Design of a minibinder against aminopyrimidine aminohydrolase

The target is aminopyrimidine aminohydrolase from Bacillota.

Target sequence: MKLSKRLYACAQTLWPRYLQHPFVREMAEGTLPVEKFRFYMLQDSIYLRDYMKILAAILLKSDDFEEMRFLCGEMSNTIEETFRTHIPYMKQLGIPEAELRETAAHIDNSAYTQYMLCTAQAGDVLTGLVLLLNCSWSYAYIAEKMAERYAGAVGRESYSAWFSAYLSVSYRQANQALIDRIDGMAGDIREERVRQLCEIFEKCCLFELRFWDAVYAGKNDTERF

Starting binder sequence: NEAKIKAKANYLRYLEFLLTDMQNAYASGKRYGPFGAPYSEESIRAMQKIVDEAAEDLREAMQ

Co-folded model of the target and the binder:
Amino acid sequence: MKLSKRLYACAQTLWPRYLQHPFVREMAEGTLPVEKFRFYMLQDSIYLRDYMKILAAILLKSDDFEEMRFLCGEMSNTIEETFRTHIPYMKQLGIPEAELRETAAHIDNSAYTQYMLCTAQAGDVLTGLVLLLNCSWSYAYIAEKMAERYAGAVGRESYSAWFSAYLSVSYRQANQALIDRIDGMAGDIREERVRQLCEIFEKCCLFELRFWDAVYAGKNDTERF
Amino acid sequence: NEAKIKAKANYLRYLEFLLTDMQNAYASGKRYGPFGAPYSEESIRAMQKIVDEAAEDLREAMQ
Repeated sequence: MKLSKRLYACAQTLWPRYLQHPFVREMAEGTLPVEKFRFYMLQDSIYLRDYMKILAAILLKSDDFEEMRFLCGEMSNTIEETFRTHIPYMKQLGIPEAELRETAAHIDNSAYTQYMLCTAQAGDVLTGLVLLLNCSWSYAYIAEKMAERYAGAVGRESYSAWFSAYLSVSYRQANQALIDRIDGMAGDIREERVRQLCEIFEKCCLFELRFWDAVYAGKNDTERF
Repeated sequence: NEAKIKAKANYLRYLEFLLTDMQNAYASGKRYGPFGAPYSEESIRAMQKIVDEAAEDLREAMQ
């Protein structure tokens, strides 16, 4: 059985809970308060900045030019997403550039990206690619399942751009390329290694669920002190 | 069965919306969609294939 099928099976304990999450449901229904989406965009922009560093950590582990080419492509895609969509969209939402600079990562955002970074630094390239896969694949999963459930939600609502992005041809192709590379690298790895990778992947799924909780709260945890 | 058919019909309807949006935007000179997704003749053909697959999946579920 391909490693990606094992990882998908591992995710089935948690990914359906993303569909039940109030942030995701309200986004699909078009009822999510805009201030929560603003906070999400700030936290996601911070996440993408750390995602670049995680990609760099994986790149440092690679000795194969085609693998390096793939990783450079992923870094380029992440930067292009930032400049073409995130920055203009936050501007459209009335988020000043200074607000992004002054916003601290929520503790659960930091925990997620620091877990990924440390695990990528300690592991091999395959481990690093598995770390990247959860957010890539789960966003496509969410977009697909919510499009199935909410006929009008994604076509006419305030948040349709989010769903359209994660159902786009380019996103599908990028996610599939990551899946295919993971499966190609895995080959005949031992069951013990598969279980280790599933445990890492499940932990990423848990961090992602906590990230959804954090952004639904709509404010940084430091405001509690 | 009926809930499954409704879900597949909703999905197809959404994908047809995406394809139409891509085609109209491309015809007007736009080369990128939301979140920087590239719009090209190649990506439009790929989306058409995805729409066709979703339509076939719906037809099979209706059997």

Every structure and binding outcome here comes from computation rather than experiment.

Step 1 is F17T/I50Q. Predicted binding verdict for this pair in the binder: greatly worsened. In the parent sequence, here the starting design, F17 on the first helix rests against target G155, and I50 on the second helix lies against target R172. The variant cannot be placed on the target with confidence. Trading two hydrophobic side chains for polar ones may weaken the hold of both helices, but the loss cannot be assigned to either change alone. Neither is kept.

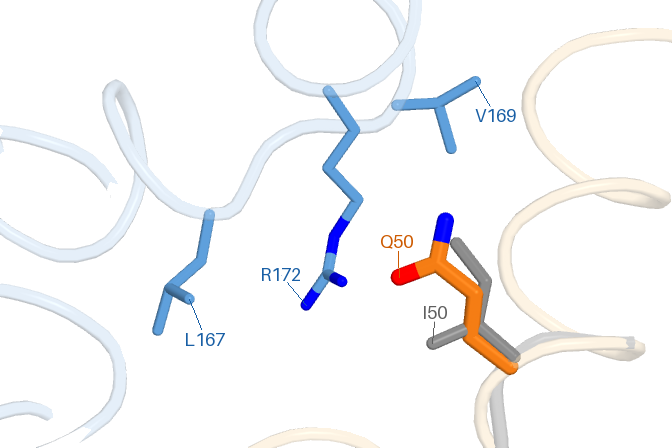
I50Q, overlaid on the parent's pose, with the old side chain in gray, the new one in orange and target L167, V169 and R172 in blue. Dashes in these pictures mark polar contacts in a single prediction; the discussion ignores those that don't recur across predictions.

Step 2 is M47Q. The predicted binding outcome, compared with the parent sequence, is a large loss. M47 on the binder's second helix sits against target V169, and with glutamine there the complex has no reliable arrangement. Glutamine is similar in length but ends in a polar amide, which in these surroundings may be a poor cover for valine. M47 stays.

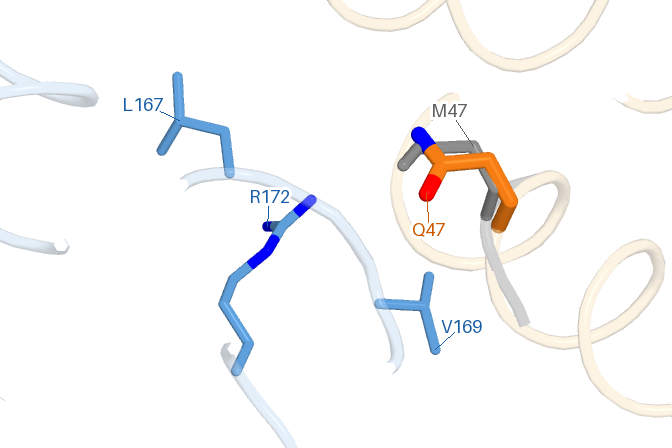
M47Q in the binder, beside target L167, V169 and R172.

Step 3 is A46L. Status: predicted affinity improved over the parent sequence. Position 46, also on the binder's second helix, touches target V169 as either alanine or leucine. The larger leucine probably buries more of that hydrophobic side chain. The gain comes even though binder L18 loses contact with target S164, and binder F35 with target H86. A46L joins the parent sequence.

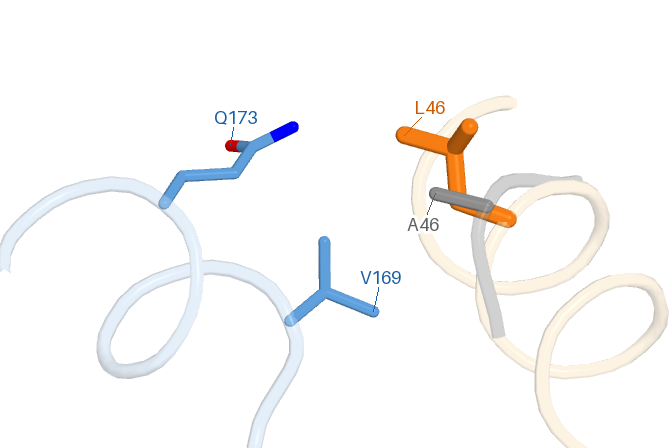
A46L in the binder, with target V169 and Q173.

Step 4 tries M47Q again, now beside L46. Modelled binding verdict: greatly worsened. The methionine that lies on target V169 is removed, and once more no dependable binding pose emerges. The neighboring leucine is evidently not enough to make glutamine acceptable, and the change is dropped.

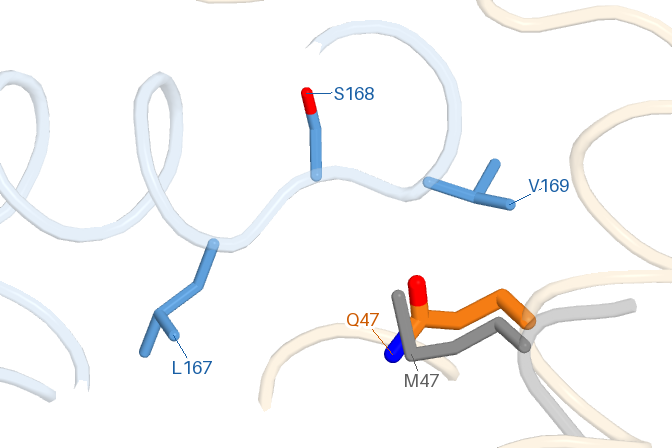
M47Q in the binder, near target L167, S168 and V169.

Step 5 is S43T/M47Q. Against the parent sequence, the computed binding outcome is a gain. Binder S43, a helical turn before position 47, only grazes target V169, whereas threonine settles against it. Q47 gives up methionine's packing on V169, but hydrogen bonds to the backbone of target L167 and V169 and lies along S168. The binder's first helix adds contacts too: N10 with target Y150, Y14 with F163, and L18 with S164.

Only S43T separates this variant from step 4, so threonine is what makes the glutamine workable. Its extra methyl group may cover V169 and steady the helix where the amide can reach the target backbone. S43T is not tested alone. Both changes are carried forward.

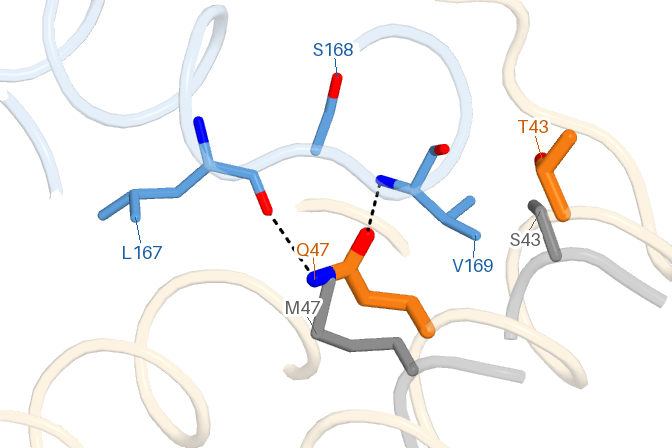
S43T/M47Q in the binder, with target L167, S168 and V169.

Step 6 is F17H. Status: predicted affinity diminished versus the parent sequence. By now F17 on the binder's first helix just brushes target S164, and histidine makes no lasting contact. Nearby, binder Y14 gains a hydrogen bond to the backbone of target S164 but loses target F163. The phenyl ring may help seat its neighbors, though its own slight contact does little to explain the loss. F17 stays.

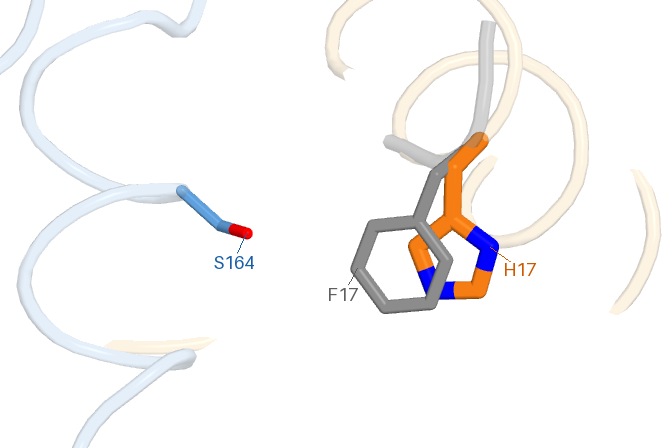
F17H in the binder, next to target S164.

Step 7 is the reversion L46A. Predicted binding verdict: greatly worsened. Alanine still touches target V169, as leucine does, but binder T43 comes off that valine, Q47 loses its hydrogen bond to the backbone of target L167, and binder N10 loses target Y150. Together with step 3, this suggests that leucine's bulk both covers V169 and positions the helix for the contacts around it. The parent sequence keeps L46.

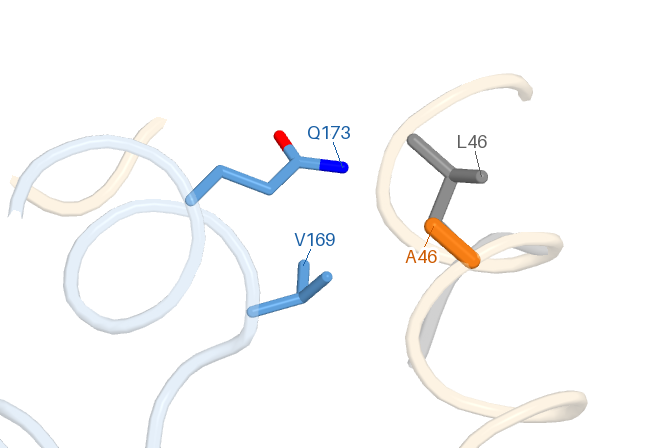
L46A in the binder, with target V169 and Q173.

Step 8 is Y14F. The predicted binding outcome, relative to the parent sequence, is a wash. Y14 on the binder's first helix nestles among target A147, A153, V154, F163 and L167, and hydrogen bonds to S164 and the backbone of S160. Phenylalanine forfeits those bonds but keeps the packing and also leans on S164, while binder F17 picks up target S160. The ring therefore seems to matter more than the hydroxyl, whose bonds may only repay the cost of taking it out of water. Y14 remains in the parent sequence.

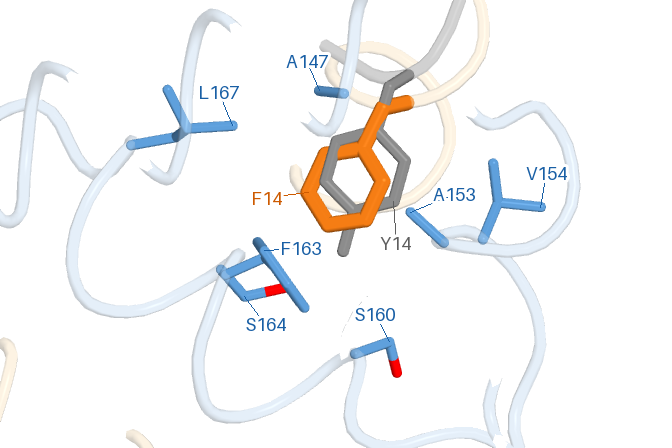
Y14F in the binder, among target A147, A153, V154, S160, F163, S164 and L167.

Step 9 is Q47Y. Status: modelled affinity sharply diminished versus the parent sequence. Binder Q47 bonds to the backbone of target L167 and V169 and touches S168, while the tyrosine variant has no trustworthy placement. A bulky, rigid ring probably cannot fit where the slim amide does, or reproduce its hydrogen bonds. The change is discarded.

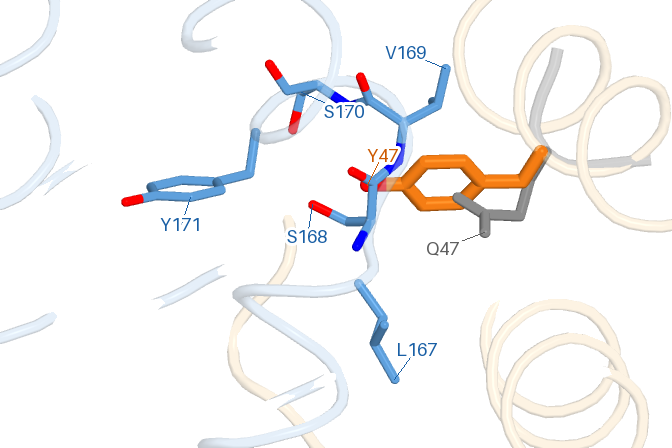
Q47Y, overlaid on the parent's pose, with target L167, S168, V169, S170 and Y171.

Step 10 is P38E. Computed binding verdict: worsened. P38 on the binder's second strand rests on target S170, which glutamate hardly reaches. Binder Y14 gains packing on target S164 and a hydrogen bond to its backbone, without offsetting the loss. The cost may come from giving up proline's contact or its restraint on the backbone. P38 stays.

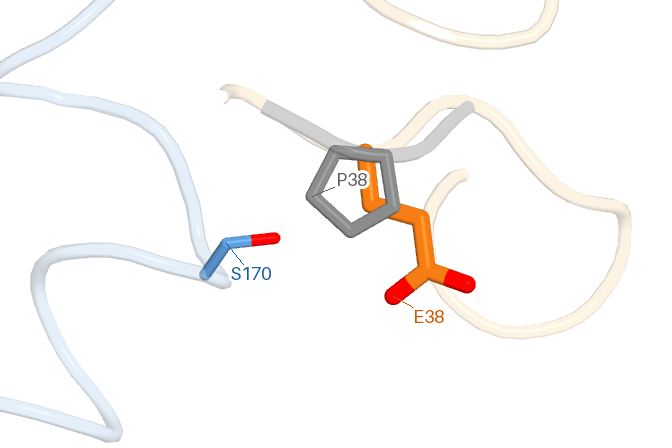
P38E in the binder, beside target S170.

Step 11 is A37I/P38E. With the parent sequence as the point of comparison, the predicted binding outcome is a gain. A37 on the binder's second strand only skims target S168 and S170, whereas isoleucine presses against A165 and S168. E38 again has little of proline's contact with S170. Close by, binder P34 gains target Y89 and binder F35 gains target F37.

Since P38E alone is a loss, the credit goes to A37I, whose branched hydrophobic side chain probably fills space that alanine leaves open. Both changes enter the parent sequence, although nothing shows that the glutamate helps.

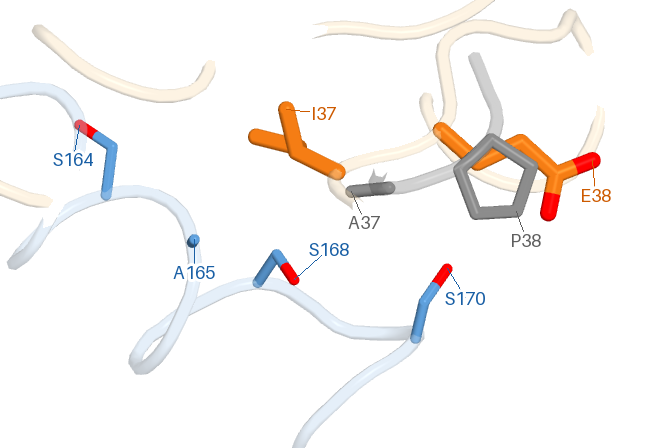
A37I/P38E in the binder, with target S164, A165, S168 and S170.

Step 12 is F17A/I37K. Status: predicted affinity falls far below that of the parent sequence. Binder F17 lightly touches target S160 and S164, and binder I37 sits on A165 and S168. With both replaced, the binder's position on the target is uncertain. Lysine brings a charge to an uncharged patch, and alanine removes a ring that may support the first helix. Either or both could be responsible, and neither is kept.

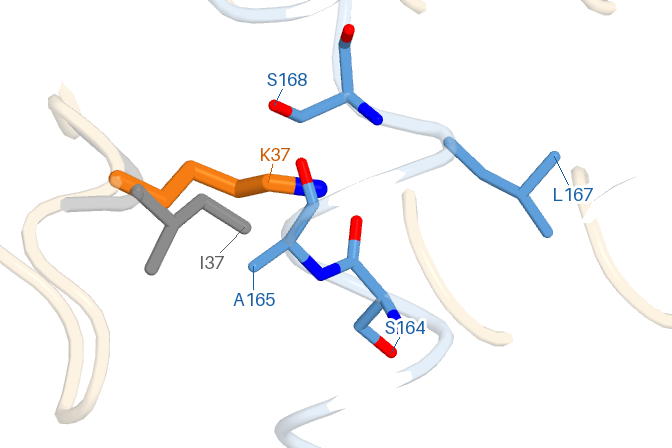
I37K, overlaid on the parent's pose, with target S164, A165, L167 and S168.

Step 13 is Y32R/F35W. Predicted binding verdict: greatly worsened. Y32 on the binder's first strand lies against target R84 and hydrogen bonds to it. F35, in the loop between the strands, sits in a largely hydrophobic pocket of target F37, M41, Y89, A161, W162, A165 and Y166. The variant yields no convincing complex. Arginine may be repelled by R84 and tryptophan may crowd the pocket, but this step cannot separate the two. The parent sequence is unchanged.

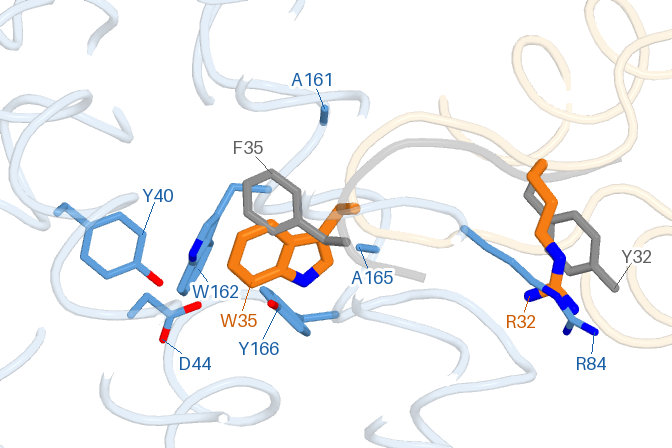
Y32R/F35W, overlaid on the parent's pose, with target Y40, D44, R84, A161, W162, A165 and Y166.

Step 14 is the reversion Q47M. The modelled binding outcome is a large loss against the parent sequence. Methionine touches target S168 and V169 but cannot make glutamine's hydrogen bonds to the L167 and V169 backbone. Binder N10, P34 and I50 also lose target Y150, Y89 and V169, respectively. The preference seen in steps 2 and 4 is thus reversed: methionine does better in the designs with S43, and glutamine in this one with T43, probably because its amide is now held within reach of its partners. Q47 stays.

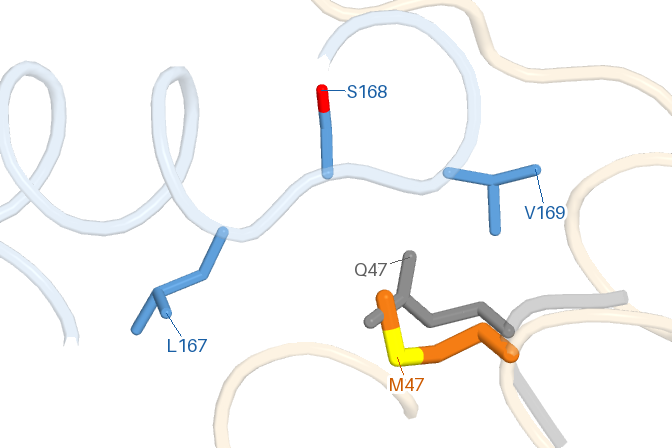
Q47M in the binder, with target L167, S168 and V169.

Step 15 is F35W alone. Status: computed affinity greatly diminished versus the parent sequence. Tryptophan in the binder's loop keeps most of phenylalanine's pocket contacts and adds target T85 and H86, with a hydrogen bond from its own backbone to T85. It loses target F37, however, while binder P34 leaves target Y89 and binder Q47 loses its bond to the target L167 backbone. The larger ring appears to shift the binder, at a cost that the new contacts do not repay. F35 is retained.

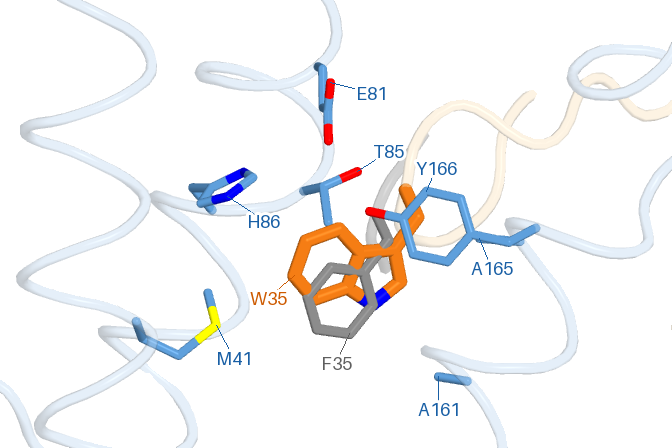
F35W in the binder, among target M41, E81, T85, H86, A161, A165 and Y166.

Step 16 is N10M. Predicted binding verdict: greatly worsened. N10 on the binder's first helix hydrogen bonds to the backbone of target E148 and fits against E148, Y150 and A151, where a target helix gives way to a loop. No reliable pose is found with methionine. Helix ends often expose backbone carbonyls, so a short amide likely suits this spot better than a longer nonpolar chain. N10 stays.

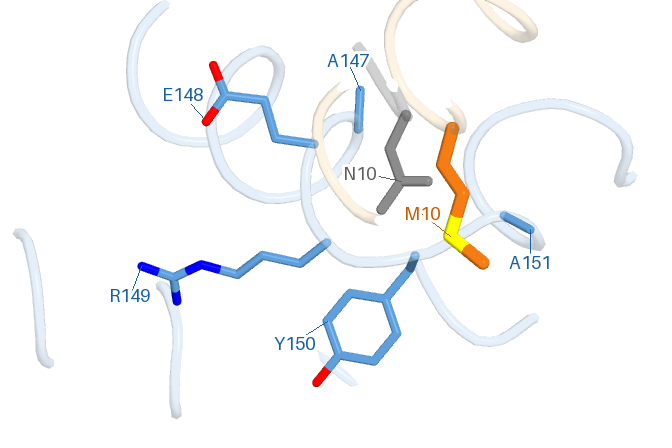
N10M in the binder, with target A147, E148, R149, Y150 and A151.

Step 17 is F17Q/G33N. The expected binding outcome, set against the parent sequence, is a large loss. Binder F17's faint contact with target S160 and S164 disappears with glutamine. G33 on the binder's first strand just reaches target T85, and asparagine adds only glancing contact with A161 and A165. Farther off, binder T43 loses target V169, and binder Q47 loses both target S168 and its bond to the L167 backbone. Replacing glycine may strain the approach to the F35 loop, and losing the ring may unsettle the first helix, but neither change is isolated. Both are dropped.

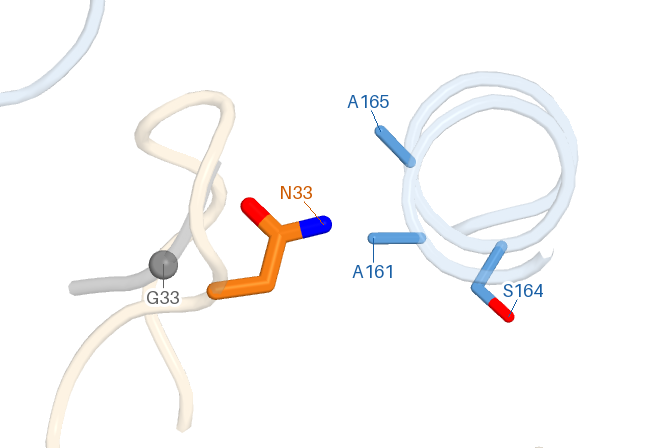
G33N in the binder, near target A161, S164 and A165.

The best design is the parent sequence established in step 11, which carries A37I/P38E/S43T/A46L/M47Q. It is predicted to bind far better than the starting design, and its interface is modelled with confidence.

Final binder sequence: NEAKIKAKANYLRYLEFLLTDMQNAYASGKRYGPFGIEYSEETIRLQQKIVDEAAEDLREAMQ

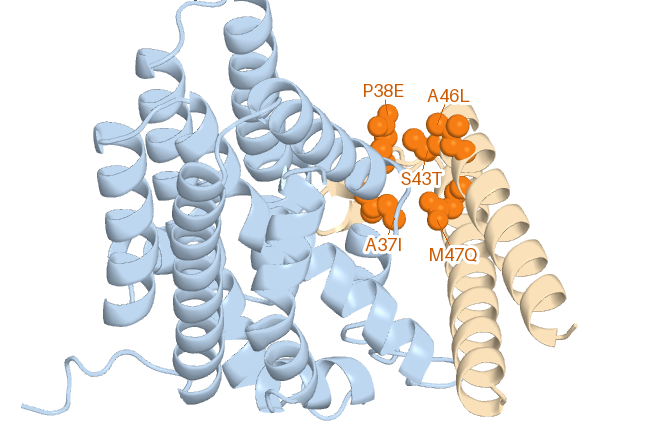
The whole final complex, with the target in pale blue, the binder in pale orange and the side chains that differ from the start as orange spheres.

The predictions favor a binder that surrounds target V169 and bonds to the backbone beside it. On the binder's second helix, that means leucine rather than alanine at 46, and threonine at 43 paired with glutamine at 47, with I50 lying on target V169 and R172. On the strands and their loop, they favor phenylalanine at 35 for the aromatic pocket and a branched hydrophobic residue at 37 against target A165 and S168. On the first helix, they favor asparagine at 10 for the target E148 backbone, accept either tyrosine or phenylalanine at 14, and prefer phenylalanine to histidine at 17 despite its slight contact.

The changes to avoid, by these predictions, are tryptophan at 35, methionine at 10, glutamate at 38 on its own, and tyrosine at 47. Binder positions 43 and 47 are best chosen together, since Q47 fares badly with S43 and a return to M47 fares badly with T43. Y32, G33 and I50 are replaced only within losing pairs, and lysine at 37 appears only in one, so keeping those three and leaving 37 uncharged is prudent but less firmly supported.